# Shaping a minibinder against a receiver domain

The target was a cyclic-phosphate processing Receiver domain-containing protein from Actinomycetes, possibly a single domain of it: MKEDPAAPTPVILGIDDLRPLPRATRIARTSGEGIQLLQEHRDSFIDELWLDHDLGGDDSIMPVVTLMEEAAFNGRPFQIGTIFVHSANPIGAETVVRSLTRWNYQVRRAIA

The starting design was a helical minibinder of 67 residues: SREERFKEWLLGLGEDILYLFPEHEEVVKEVEEIMEEIKKSGDIPELDEYGKRLRRILWKLLRDERR

Predicted starting complex, target first:
């Protein structure tokens, strides 16, 4: 079955330890997996990126945020349509939104 | 310059801590002191070490907030 070139399937990535994210193409469950997932898409467009701050135990999204900041600092931000931040941790979500918005990523708080 | 842009990045990180956690008086003092040292620095390895300190502070605060 050939892919339809007129309506490409959107690339929707998640970095979330527990949510099923049924629209996601791929889901990373830890910050380390999230870093690898983003780097696999380094040269391609990501339509949506869904981020949770708390990733279980002491793990958080912040190493991934740092990677994205570094990319932008070096003049090659990840090419992402919209980043959705959803978290039961409102201070964590605000931290992520402030960081990524400063680097001109398009970021929105998702209602949990 | 790249050094100036790096300072701007690190000062932004410091500002985020001050904005998100203004009630943590000892942390605010430490972050403000680090930010003053960043402004004075002309040495990329020194700036990198200040950045690591700011991230450790921020990530600890975020971890503690989860309680």
């Amino acid at each position: 079955m050939k892919e339809d070139p007129a309506a490409p399937t959107p690339v929707i990535l998640g970095i979330d330890d527990l949510r099923p994210l049924p629209r996601a193409t791929r889901i990373a469950r830890t910050s380390g997996e999230g870093i690898q997932l983003l780097q696999e898409h380094r040269d391609s467009f990501i339509d949506e990126l869904w981020l949770d701050h708390d990733l279980g135990g002491d793990d958080s999204i912040m190493p991934v945020v740092t990677l994205m900041e570094e990319a932008a600092f070096n003049g090659r931000p990840f090419q992402i349509g919209t980043i959705f931040v959803h978290s039961a941790n409102p201070i964590g979500a605000e931290t992520v939104v402030r960081s990524l918005t400063r680097w001109n990523y398009q970021v929105r708080r998702a209602i949990a | 310059s790249r050094e100036e842009r790096f300072k701007e990045w690190l000062l932004g990180l410091g500002e985020d801590i001050l904005y998100l956690f203004p009630e943590h008086e000892e942390v605010v003092k430490e972050v403000e002191e680090i930010m003053e040292e960043i402004k004075k620095s002309g040495d990329i390895p020194e700036l990198d070490e200040y950045g690591k300190r700011l991230r450790r502070i921020l990530w600890k605060l975020l971890r503690d907030e989860r309680r």

At one end of the target's site, the aromatic F73 and W103 lay beside E69 and E70. The middle offered a largely nonpolar surface of M62, P63, I91 and T95, bordered by E94 and the basic R98 and R102. At the other end, polar loops carried H53, D54, D58 and N89. Binder helix 1 ran from the aromatic patch past the arginines, while helix 3 crossed the middle and reached the loops.

All structures and rankings here were predictions, and none was tested by experiment. Each step made substitutions in the incumbent, the best design so far, and was judged against it.

## The middle of the site and its margins

Step 1 made L62E in binder helix 3, and the design ranked far worse. The leucine had nestled among the target's H53, M62, I91 and T95, whereas the glutamate variant could not be placed reliably. Burying a carboxylate among mostly nonpolar groups costs its hydration, which probably explains the result.

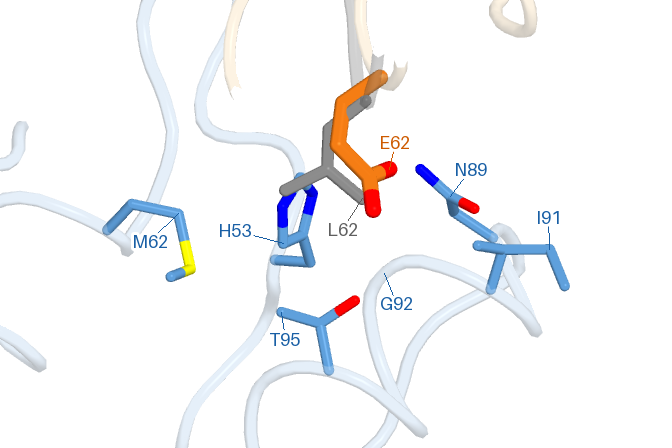
L62E laid onto the earlier pose, with the old side chain in gray, the new one in orange and target residues, including H53, M62, I91 and T95, in blue. Only one of the repeated predictions is pictured each time, with dashes for its possible hydrogen bonds; the text goes by what most predictions agree on, which may be fewer bonds.

In step 2, R2Q at the start of helix 1 ranked about the same and was not kept. Both side chains rested on the target's F73, but only arginine hydrogen-bonded to N74. That peripheral bond apparently added little, as is common where water competes for the same groups.

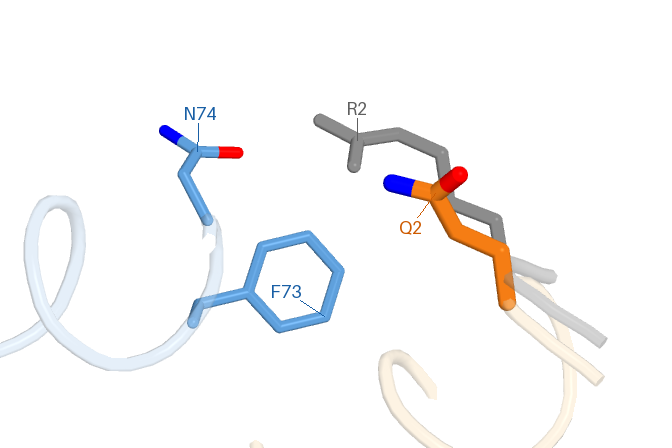
R2Q beside the target's F73 and N74.

Step 3 combined D16F, L62Q and R63T and ranked far worse. Binder D16 had formed salt bridges with the target's R98 and R102, L62 had occupied the nonpolar middle, and R63 had leaned on target D58. No dependable complex emerged. Either the lost charge pairing or a polar amide in the leucine's place could have been responsible.

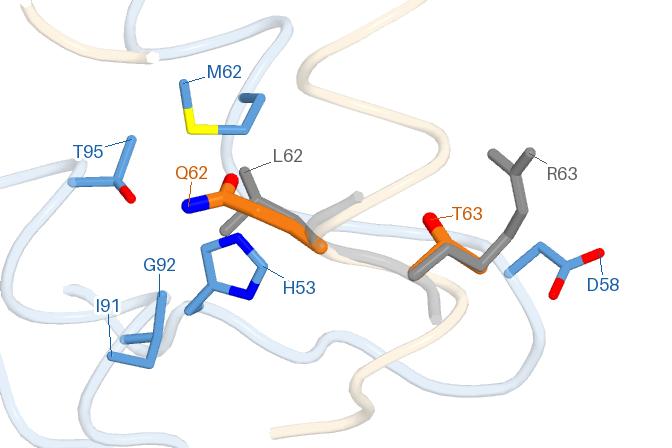
L62Q and R63T on the earlier pose, near the target's H53, D58, M62 and I91.

D16W, W59V and R63Y, in step 4, also ranked far worse, leaving the binding mode uncertain. The charges facing target R98, R102 and D58 were again removed. Valine was also probably too short to cover the target's M62 and P63 as the broad ring of W59 had, though these effects could not be separated.

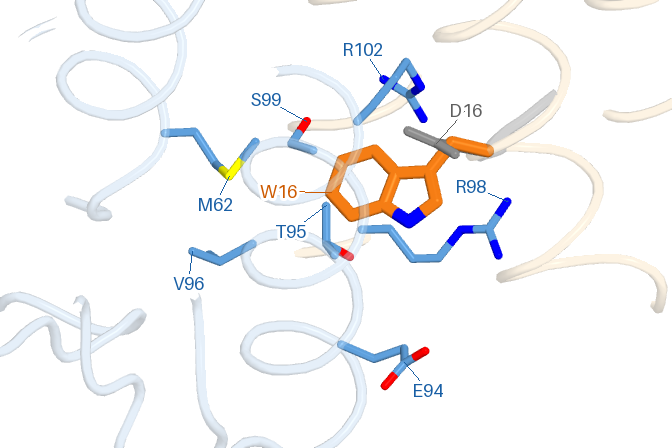
D16W on the earlier pose, near the target's T95, R98 and R102.

## Helix 1 and the aromatic patch

Step 5 introduced R5M, D16S and L20Y, and the ranking was far worse. Binder R5 had lain against target F73 and hydrogen-bonded to its backbone, while L20 had met the target's E94 and T95. The variant found no convincing position. Methionine's side chain cannot donate that bond, and serine cannot replace the salt bridges of D16, so the tyrosine was not necessarily at fault.

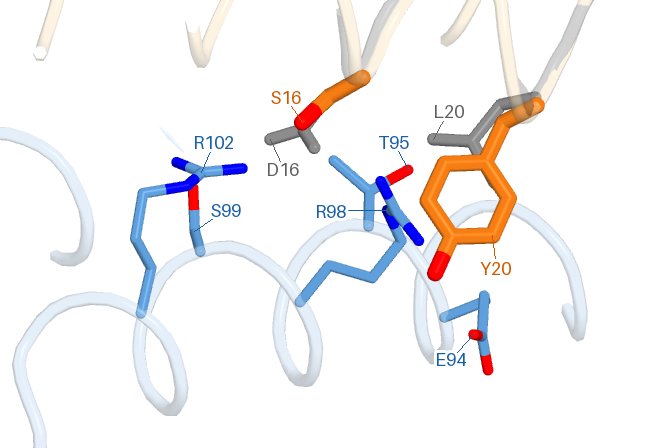
L20Y and D16S on the earlier pose, with the target's E94, T95, R98 and R102.

With R2W, W9R and W59I, step 6 ranked far worse. Binder W9 had sat against the target's E69, E70, F73 and W103 and hydrogen-bonded to E69. Arginine might seem a good partner for those glutamates, yet no reliable complex was predicted. Losing flat aromatic surface, both here and over target M62 and P63, was a plausible cause.

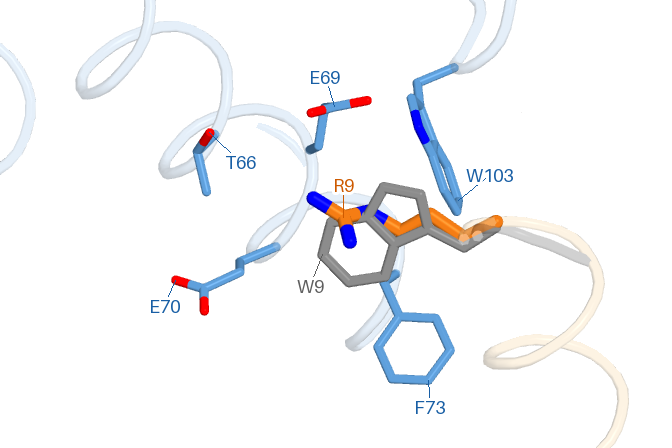
W9R on the earlier pose, among the target's E69, E70, F73 and W103.

Step 7 made W9L alone and ranked far worse. This substitution was enough to leave the binder without a well-defined placement. Leucine is hydrophobic, but it lacks both the indole's reach across target F73 and W103 and its NH donor for E69. Nonpolar character alone therefore seemed insufficient here.

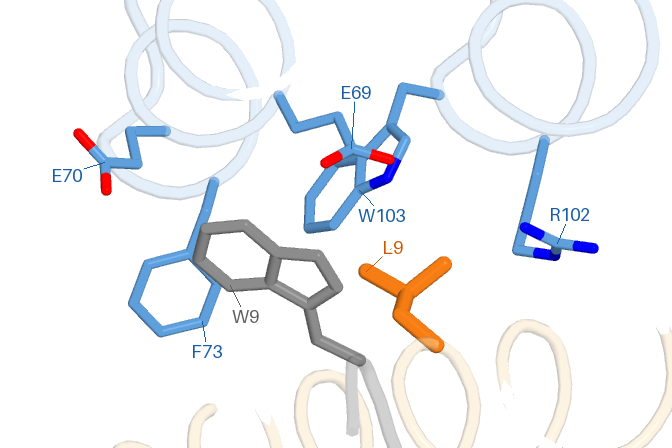
W9L near the target's E69, E70, F73 and W103.

## The polar loops and the arginine pair

Step 8 brought together R2A, W9M and R66N, which ranked far worse. Binder R66 had lain against target D54, forming a salt bridge with it and a hydrogen bond to the backbone of G57. The new contacts could not be read with confidence. Given step 7, losing W9 may have sufficed, so little was learned about asparagine.

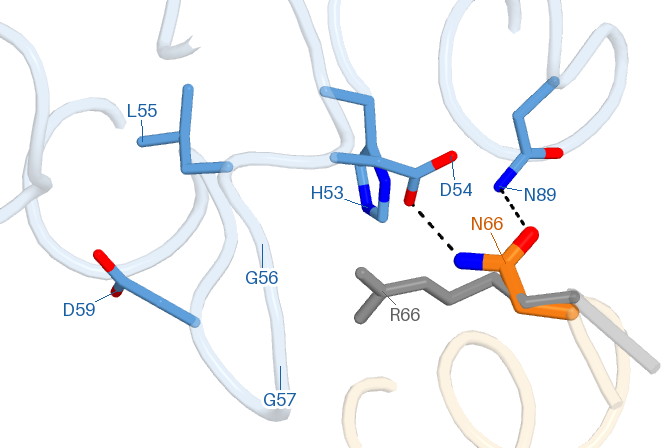
R66N beside the target's D54, G57 and N89.

In step 9, R66S ranked better and became the incumbent. Serine gave up the salt bridge and the bond to target G57, and instead hydrogen-bonded to the target's D54 and N89. A short hydroxyl side chain may fit between these loops more easily than arginine, with less flexibility to lose. Opposite charge was not the only way to satisfy an acidic neighbor.

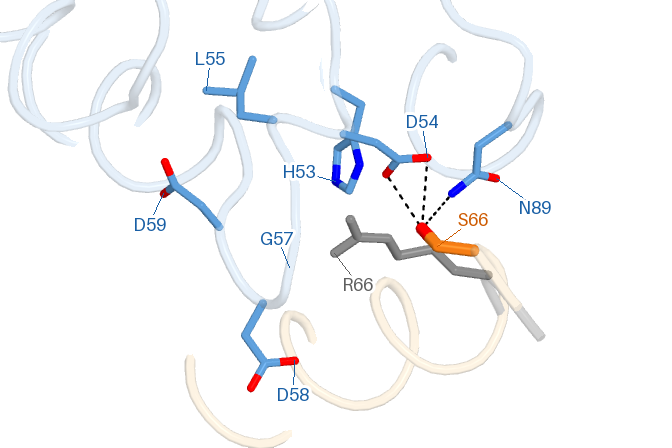
R66S among the target's D54, G57, D58 and N89.

D16E, L58I and S66M followed in step 10 and ranked far worse, with no trustworthy arrangement of the chains. Methionine removed the hydroxyl that had linked target D54 and N89, and isoleucine changed the branching where L58 had touched target T95. Glutamate kept the charge facing the arginine pair but lengthened its reach. Any of these could have spoiled the fit.

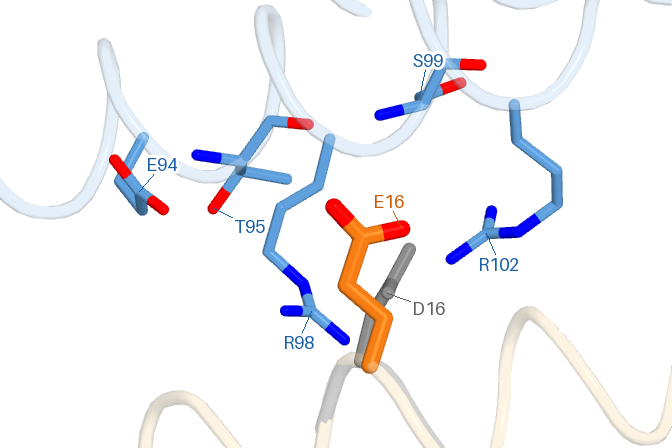
D16E on the earlier pose, facing the target's R98 and R102.

Step 11 tried D16H, L58F and R63Q, and the result ranked far worse. A mostly neutral histidine would be a poor replacement for aspartate between target R98 and R102. Phenylalanine added bulk near target T95, and glutamine removed a positive charge near D58. The predicted complex was too uncertain to show which mattered.

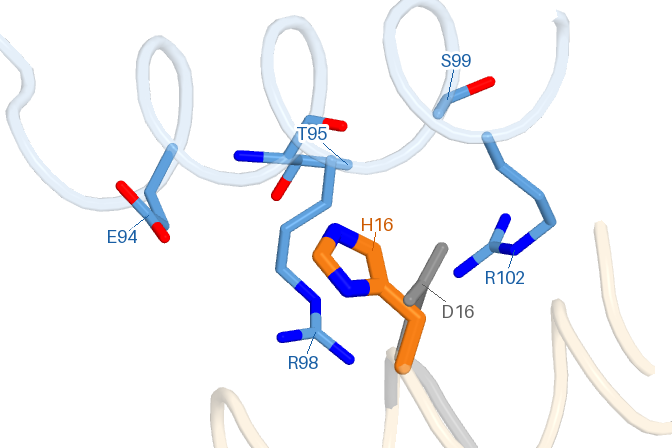
D16H on the earlier pose, near the target's T95, R98 and R102.

The variant of step 12, carrying R5H, R63F and S66T, ranked far worse. Histidine touched the target's F73 and W103 but lost the backbone hydrogen bond, and phenylalanine still met target D58, now without a complementary charge. The new threonine rested on target N89 without serine's bonds to D54 and N89. Contact thus persisted while polar pairing disappeared, which probably accounted for the decline.

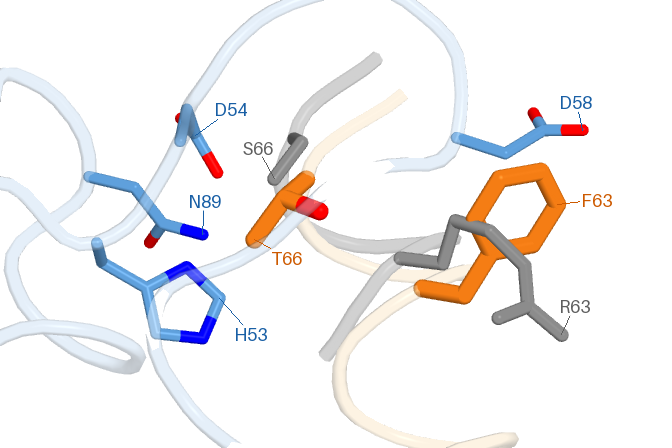
S66T and R63F beside the target's H53, D54, D58 and N89.

Step 13 made D16G, L62F and the reversion S66R, and ranked far worse. No credible binding mode remained. Glycine removed the salt bridges and tends to destabilize helices, while phenylalanine may have crowded the space by target M62 and I91. Arginine had been tolerated in the starting design, making the reversion an unlikely sole cause.

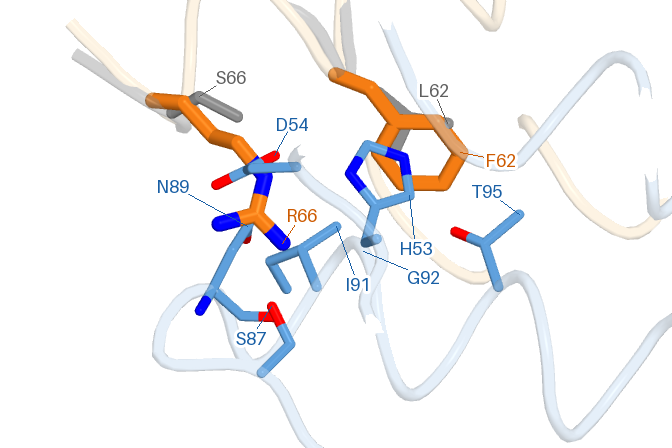
L62F and S66R on the earlier pose, with the target's H53, D54, N89 and I91.

## Around the target's I91 and R98

R5K, F6M and L20F, in step 14, ranked better, and all were carried forward. Lysine kept the contact and backbone bond with target F73 and also reached W103, while methionine maintained contact with F73. Where leucine had met the target's E94 and T95, F20 extended to I91 and R98 as well. Elsewhere, the backbone of binder L62 gained a hydrogen bond to target N89, and L58 drew back from target T95. Broader packing plausibly helped, but no single substitution could claim the gain.

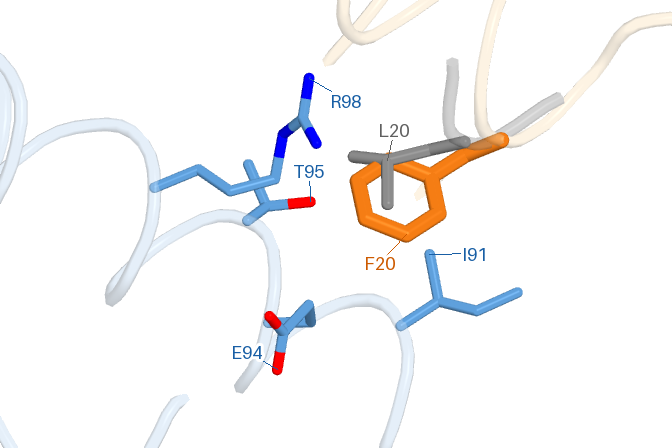
L20F against the target's I91, E94, T95 and R98.

Step 15 placed L58I, R63K and E65L in helix 3 and ranked far worse. In the incumbent, L58 only grazed target T95, while R63 lay on target D58 and E65 on I91. Although the first two substitutions looked conservative, the variant had no reliable placement. The old contacts did not readily explain so large a loss.

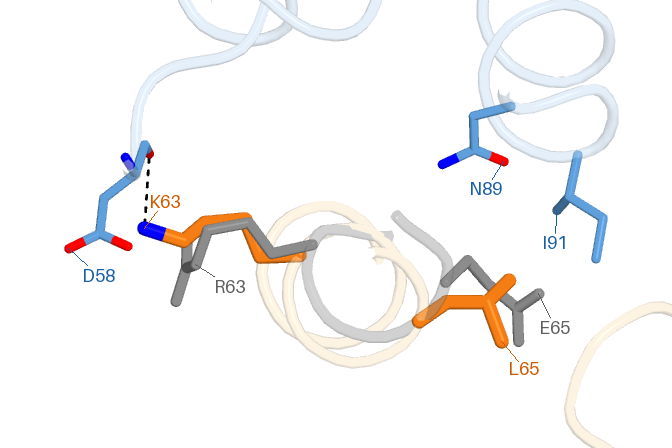
R63K and E65L near the target's D58, N89 and I91.

## The contact face and the positions behind it

In step 16, E15D, Y19L and P45A ranked far worse. Binder positions 15 and 45 had no lasting contact with the target before or after, and leucine lost the tyrosine's faint touch on target R98. Farther away, K5 lost its bond to the target's F73 backbone and its contact with W103, while L58 returned to target T95. This suggested an indirect shift in how the helices sat.

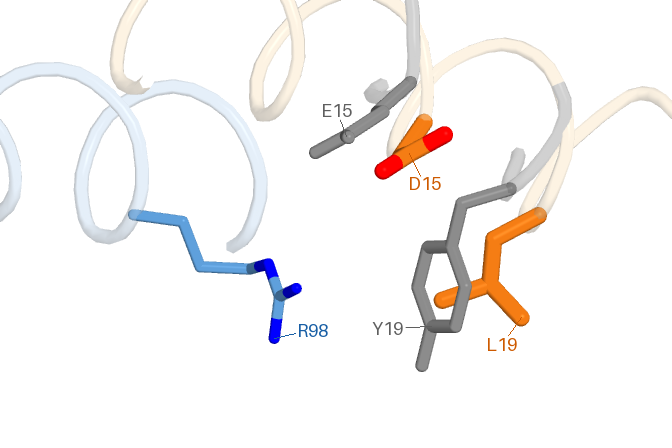
Y19L and E15D with the target's R98.

Step 17 combined E25K, R56K and W59N and came out far worse in the ranking, with the complex poorly defined. Of the replaced residues, only W59 had steadily engaged the target, at M62 and P63. A small polar amide on that nonpolar surface was the likeliest cause, although the other substitutions might have affected the binder's fold.

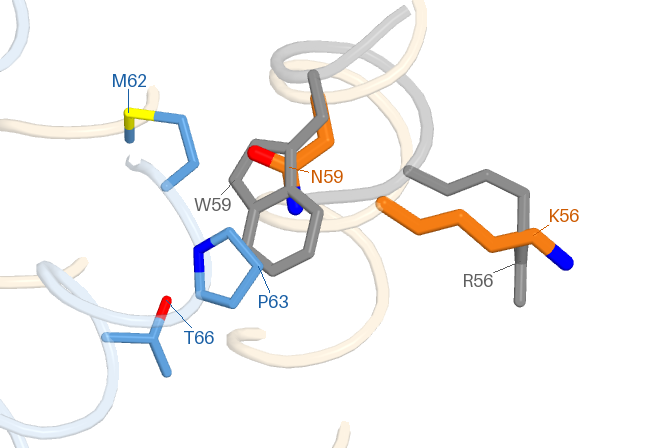
W59N and R56K near the target's M62, P63 and T66.

With L13I, E32K and I44M, step 18 ranked better and supplied the new incumbent. None of the original residues had made steady contact. Afterward, I13 just brushed target R102, M44 just brushed F73, and K32 in helix 2 stayed off the interface. Such faint contacts did not explain the gain, which may have arisen within the binder.

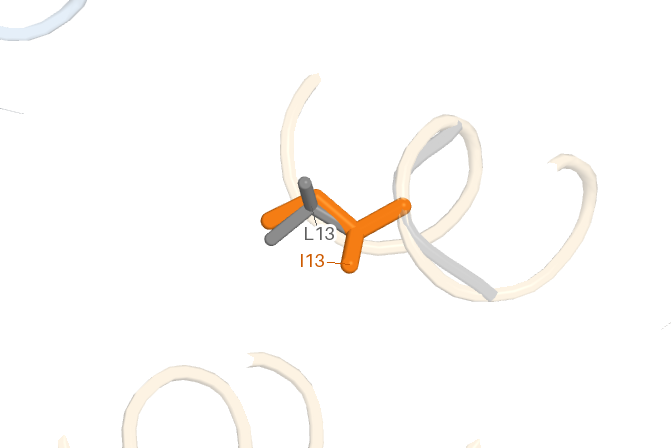
L13I in the binder, with no target residue near enough to be drawn.

Step 19 made W9F, D16I and Y19R, and the design ranked far worse. Phenylalanine kept an aromatic ring but lacked the donor for target E69, and isoleucine could not pair with target R98 and R102. Arginine put a positive charge where Y19 had rested on R98. Lost attraction and added repulsion together could explain why no dependable complex was found.

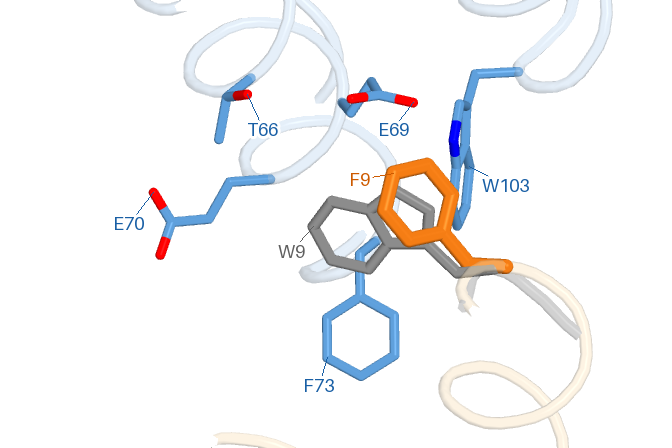
W9F on the earlier pose, among the target's E69, E70, F73 and W103.

## The whole interface

The best design came from step 18: SREEKMKEWLLGIGEDILYFFPEHEEVVKEVKEIMEEIKKSGDMPELDEYGKRLRRILWKLLRDESR

It carried R5K, F6M, L13I, L20F, E32K, I44M and R66S, ranked far better than the start, and had a confidently predicted interface. In that model, the unchanged binder residue R55 also rested on target T66, and R67 formed a salt bridge with target D58.

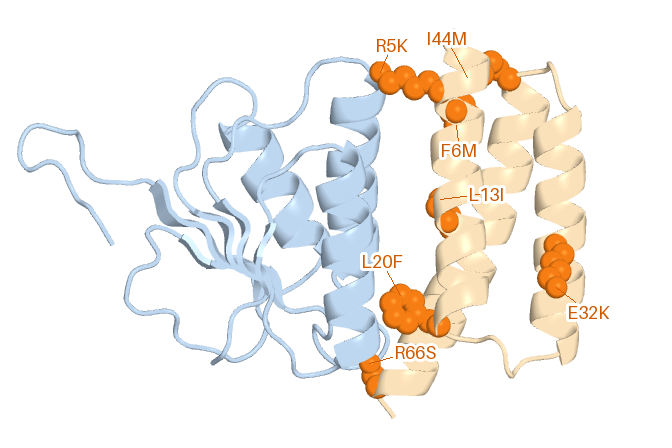
The final complex, with the target in pale blue, the binder in pale orange and side chains that differ from the start as orange spheres.

The predictions most clearly favored three binder residues, each tested by a single substitution. Tryptophan at 9 covered target F73 and W103 while bonding to E69, leucine at 62 filled the space among target H53, M62, I91 and T95, and a small serine at 66 bonded to target D54 and N89.

With less certainty, because the evidence came from combined substitutions, they favored aspartate at binder position 16 for target R98 and R102, tryptophan at 59 over target M62 and P63, phenylalanine at 20 across target I91 and T95, and lysine or arginine at 5 for the target's F73 backbone. Position 2 accepted glutamine as readily as arginine.

The predictions disfavored a negative charge at binder position 62 and a smaller aliphatic residue at 9. Every variant that replaced D16 or W59 also ranked far worse, though always alongside other substitutions. Overall, they favored keeping the large nonpolar anchors intact and avoiding side chains that preserved contact but sacrificed the hydrogen bonds at positions 5 and 66.